# Mutating a two-helix minibinder against a bacterial UPF0235 protein

An aspartate stands out on the bacterial UPF0235 protein ASC75_05455, our target. It puts a negative charge near the start of a helix whose binding surface is otherwise made of glycine, proline, alanine and leucine.

Target sequence: MAGFFRECRDGVEVFVRLTPRAAKDAVEGLETTADGRSHLAARVRAVPEKGEANAALERLLAASLGIPKKSVSVVAGGTSRLKTVRIVGHPGDLAPGLALLAGRKA

Starting binder, 79 residues: SLFRQMIAFIIFYLTLFRRYTRKALRRNREKLQAGEITRREARENLRRRREIVRRDLAFLRRFIRYMLRKIRRQARANR

Computed backbone of the complex, before any changes:
């Protein structure tokens, strides 16, 4: 696993800590937790209700990677801040864009 | 270029891999010393870490193979 994402059957699963009700929609780069695990940090204006925050995250990642919105779905985390996002596509095609997102600084 | 993208990803991946692995090993030692986990649990954590390392290196090999194939296709198309 590349720390913040892993291969899966149809593409990759990306781990994201999502902050809803933020001032802007942004991917803020890589964070590493105390246990040594990593995830992308992201924030969205959307409220955390009725899947609005999850949908906003899907749109943000799709736009940031230049891929169709339908290729991106939140598949785990529900109402938790820590989300698992599935992205459909060849991992080799997706990996460079994911690395660029991880290198951002807020 | 595809070659530059491949190299940049390899460097990024190995940097993240080294940092993540060092943190995990340090945390495991600290928990054992603090009595938060047993020696058996500490050994299991190391075994699990080795499996993660093996899988990460396997992914990196597949990525490199994939990118080299793309580079070769592009080179043939440009002739």

All structures and outcomes here come from computational prediction, not measurement.

That aspartate, D93, meets Y66 and K70 on the binder's second helix. The binder's first helix lays F9 and F12 against alanines farther along the same target helix. Each variant below makes one binder mutation in the current lead, the best design so far.

## D56I

D56I is predicted to reduce target engagement sharply relative to the starting design. The aspartate, on helix 2, rests against the target's M1. With isoleucine, the binder has no reliable modelled placement, so we can only infer that a branched, nonpolar side chain suits this spot poorly. D56 stays.

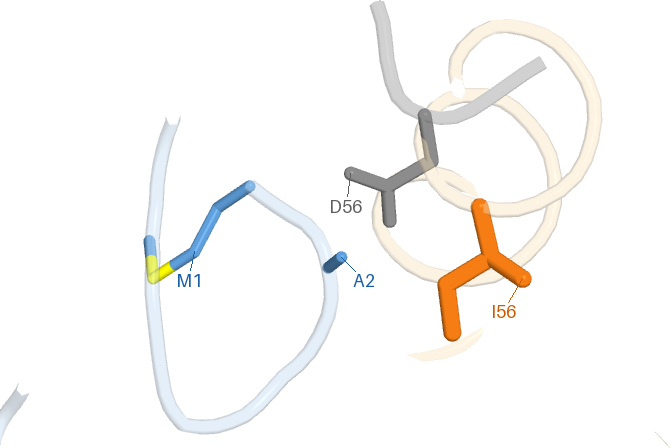
D56I beside target M1 and A2, with the old side chain in gray, the new one in orange and target residues in blue. Dashes in these pictures mark polar contacts in a single prediction; the description keeps to bonds found in a majority of the models.

## K70R

The computed effect of K70R is unfavorable for binding. The lysine forms a salt bridge with target D93. Arginine keeps the positive charge in a broader, flatter group, but the resulting complex is too uncertain to show what goes amiss. K70 stays.

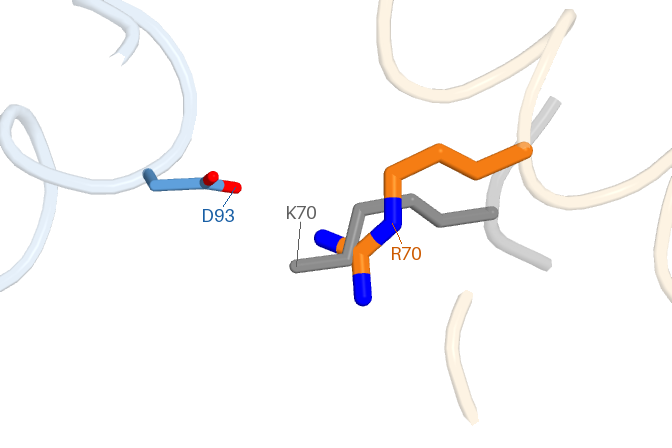
K70R next to target D93.

## Y20S

The Y20S change is predicted to help binding greatly. On helix 1, the tyrosine lies against target G36, whereas serine only grazes target A2, L30, T32 and S38.

The gains appear elsewhere. Binder L16 now meets target A99, and binder N45 and R48 form hydrogen bonds to the backbone of target A34 and D35, respectively. Removing the bulky ring plausibly lets the binder settle against this loop. This variant becomes the current lead.

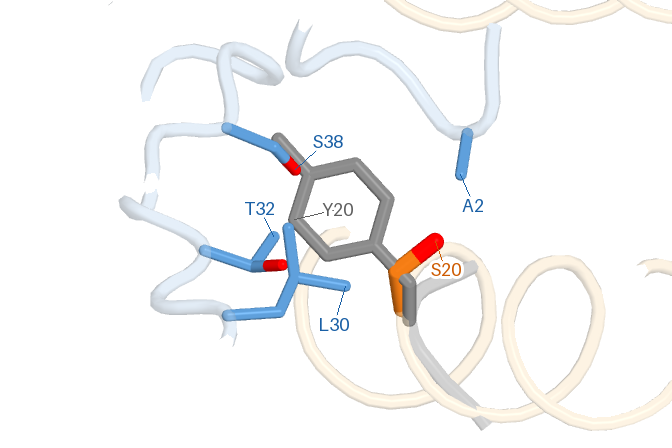
Y20S with target A2, L30, T32 and S38, the old binder overlaid on the new pose.

## F12L

With F12L, modelled engagement improves on the current lead. Both side chains reach from helix 1 to target A99 and L100, so the contacts alone do not explain the gain. The smaller leucine may fit this aliphatic patch more comfortably than a rigid ring does. F12L is carried forward with Y20S.

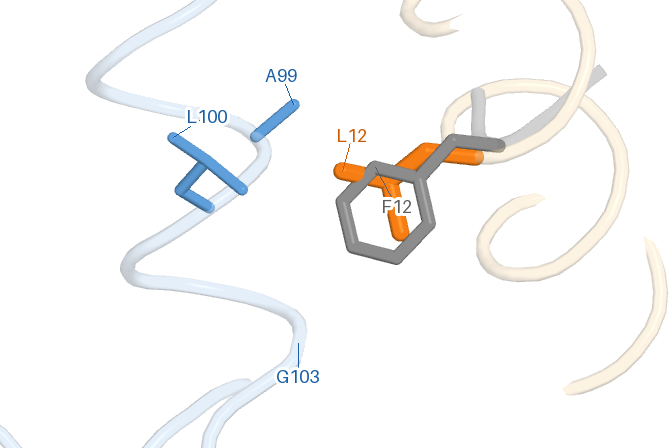
F12L among target A99, L100 and G103.

## N45K

N45K comes out as strongly unfavorable for predicted binding. The asparagine, on helix 2, hydrogen-bonds to the backbone of target A34 and leans on D35, which lysine hardly reaches. Binder R27 and R48 also lose their hydrogen bonds to the target backbone, suggesting that the short amide helps seat this whole region. N45 stays.

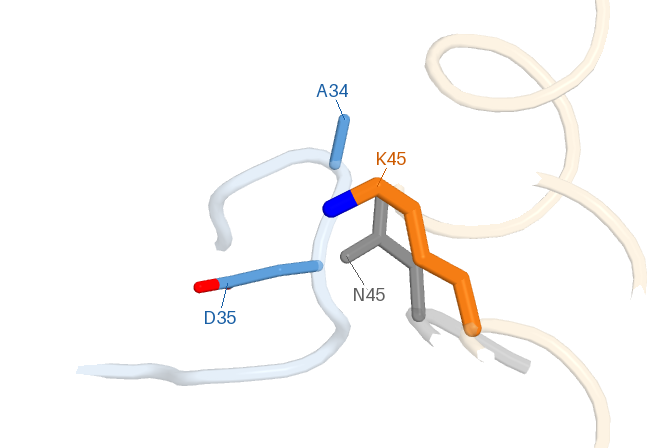
N45K at target A34 and D35.

## Y13F

The Y13F change is expected to be neutral for binding. With or without its hydroxyl, this helix 1 ring sits against target M1, so the hydroxyl appears to add little. The current lead keeps tyrosine.

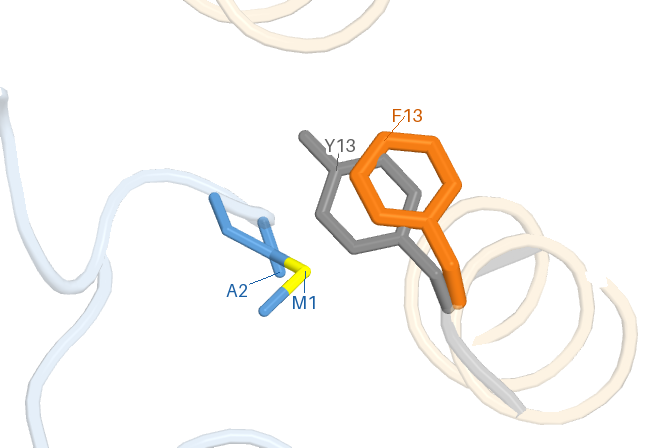
Y13F beside target M1 and A2.

## R49M

R49M leaves predicted engagement comparable to the current lead. The helix 2 arginine hydrogen-bonds to target S38 and the backbone of G36. Methionine gives up both bonds but still covers G36, while binder S20 gains contact with target T32. Packing may be enough here, although the mutation is not kept.

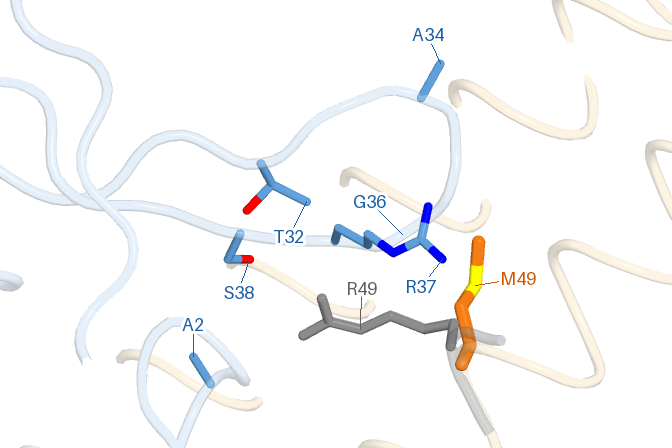
R49M with target A2, T32, A34, G36, R37 and S38.

## R55Q

The modelled effect of R55Q is favorable for binding. The arginine, on helix 2, touches target M1 but also sits close to the positively charged target R6. Neutral glutamine makes no lasting contact with the target, so relief of charge repulsion probably outweighs the lost packing. R55Q joins Y20S and F12L in the current lead.

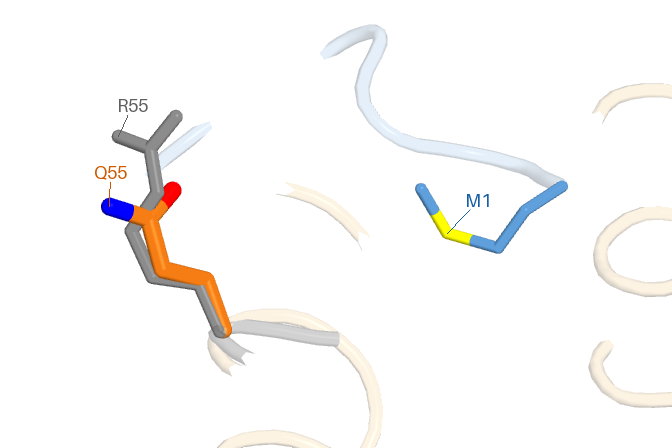
R55Q near target M1.

## F9E

The F9E change is predicted to hurt binding badly. On helix 1, phenylalanine covers target A95, P96 and A99, while glutamate retains only P96. Binder Y13 takes up the two alanines and binder S20 gains a hydrogen bond to target T32, without making up the loss. The likely cost is trading a hydrophobic ring for a charge on a nonpolar surface. F9 stays.

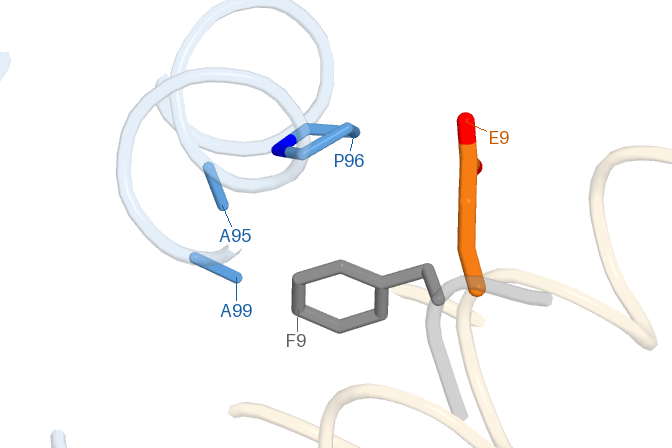
F9E facing target A95, P96 and A99.

## R27L

Computed engagement with R27L is about level with the current lead. The helix 1 arginine hydrogen-bonds to the backbone of target T32 and touches A34. Leucine cannot make that bond, but lies against target T33 and A34, which may be a fair exchange. The mutation is not carried forward.

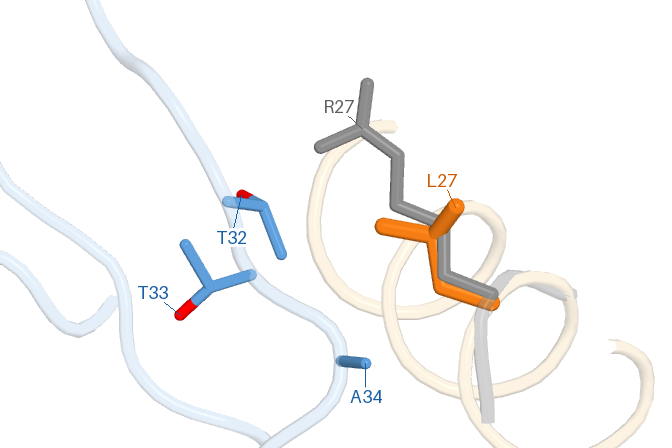
R27L alongside target T32, T33 and A34.

## Y66K

Y66K is highly unfavorable for predicted binding. The tyrosine spans target H90, G92 and D93 and hydrogen-bonds to D93. Lysine makes a salt bridge with D93 and a hydrogen bond to H90, but leaves G92 uncovered. Glycine exposes backbone that a flat ring can lie on, and the new polar contacts apparently cannot replace that fit. Y66 stays.

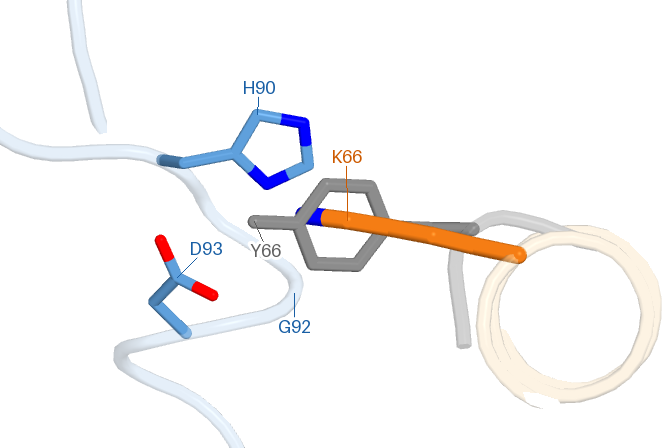
Y66K with target H90, G92 and D93.

## Y66E

The Y66E change is expected to hurt binding. Of the tyrosine's partners on the target, glutamate merely brushes H90. Both charges fare worse here, pointing to loss of the ring as the shared cause. The contacts do not explain why glutamate costs less than lysine beside an aspartate. Tyrosine again stays.

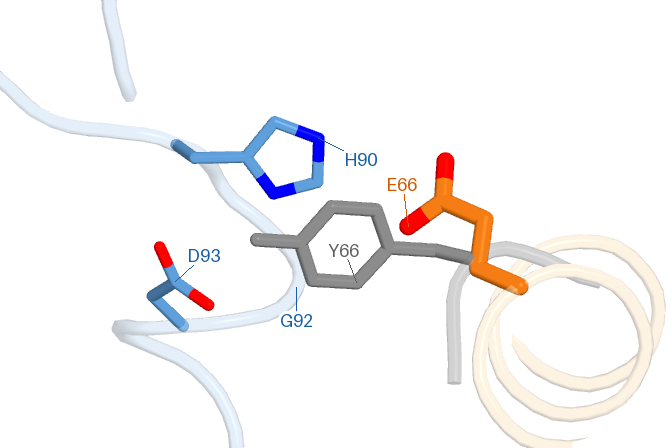
Y66E with target H90, G92 and D93.

## F63Y

F63Y gives modelled engagement similar to the current lead. Either ring extends from helix 2 onto target G92 and P96, and the added hydroxyl seems to be accommodated without finding a partner. Phenylalanine is retained.

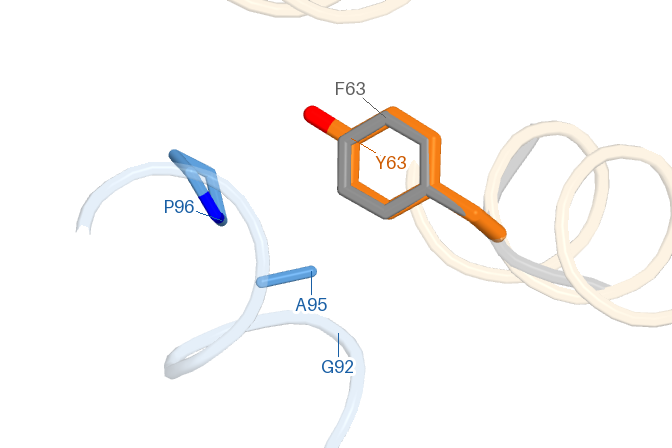
F63Y over target G92, A95 and P96.

## D56N

The predicted effect of D56N on binding is neutral. In the current lead, the aspartate touches target M1 and A2 and hydrogen-bonds to the backbone of G3. Asparagine keeps the A2 and G3 contacts and bonds backbone to backbone with M1, which binder Q55 now touches too. Set beside D56I, made in the starting design, this suggests that a compact polar group matters more than charge. D56 stays.

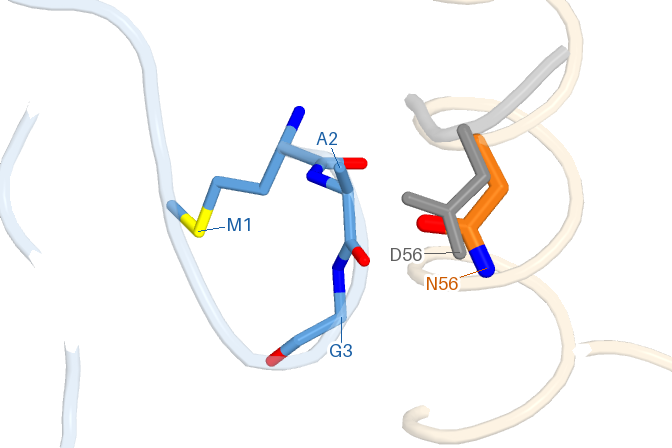
D56N at target M1, A2 and G3.

## R48K

The R48K change hurts computed binding. The helix 2 arginine hydrogen-bonds to the backbone of target D35 and lies against target R37 despite their like charges. Lysine only skims D35.

Binder N45 and R49 also lose hydrogen bonds to target A34 and S38, respectively, and new packing by binder S20 and I52 does not compensate. Arginine's longer reach and broad hydrogen-bonding head probably support the network along this loop. R48 stays.

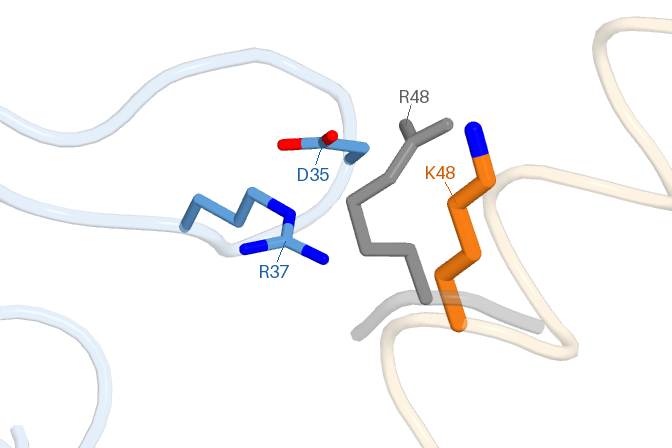
R48K beside target D35 and R37.

## L16I

With L16I, predicted engagement is comparable to the current lead. The helix 1 leucine contacts target A99 and A102, and isoleucine keeps both while adding G103. This patch seems to accept either hydrophobic shape. Leucine is retained.

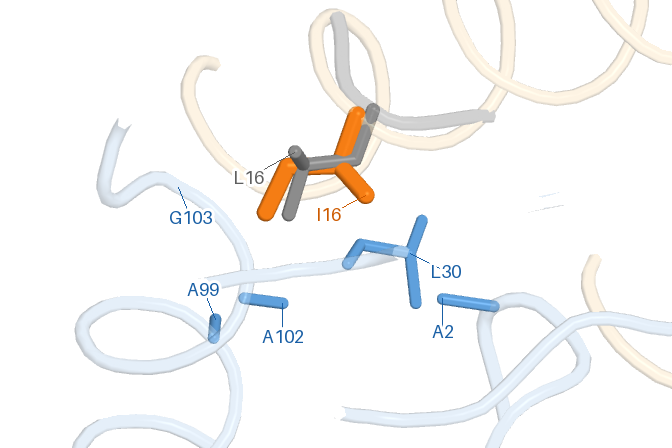
L16I with target A2, L30, A99, A102 and G103.

## Y20S, F12L and R55Q together

The best design overall carries Y20S, F12L and R55Q. Its interface is modelled with confidence, and its predicted binding is far better than that of the starting design.

Final sequence: SLFRQMIAFIILYLTLFRRSTRKALRRNREKLQAGEITRREARENLRRRREIVRQDLAFLRRFIRYMLRKIRRQARANR

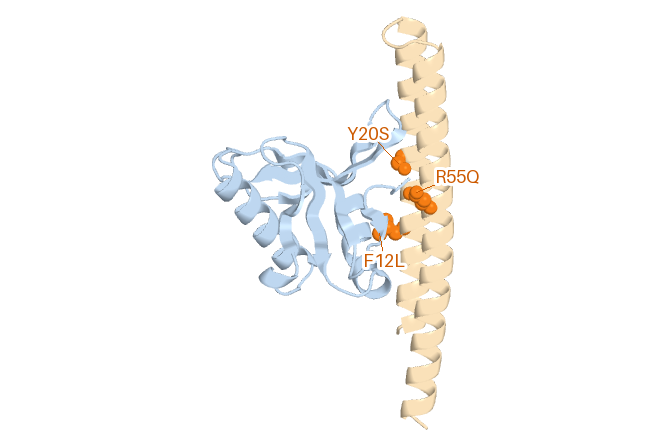
The final complex, with the target in pale blue, the binder in pale orange and the side chains from Y20S, F12L and R55Q as orange spheres.

## What this target wants from a binder

Along the target helix, the predictions favor hydrophobic cover: phenylalanine at binder position 9, leucine at 12, leucine or isoleucine at 16, and phenylalanine or tyrosine at 63. Near target D93, they favor tyrosine at 66 and lysine at 70. Binder F59 packs against target F5, E7, P91 and A95, and binder R62 forms a salt bridge with E7, but no variant tests either position.

At the target's loops, the predictions favor side chains that hydrogen-bond to backbone: asparagine at binder position 45, arginine at 48, and aspartate or asparagine at 56. The hydrogen bonds from binder R27 and R49 appear individually replaceable by packing.

The predictions also prefer small serine to bulky tyrosine at binder position 20, and neutral glutamine at 55 to an arginine near target R6. They argue against replacing the rings at 9 and 66 with charged side chains, putting isoleucine at 56 or lysine at 45, and treating lysine and arginine as interchangeable at 48 and 70.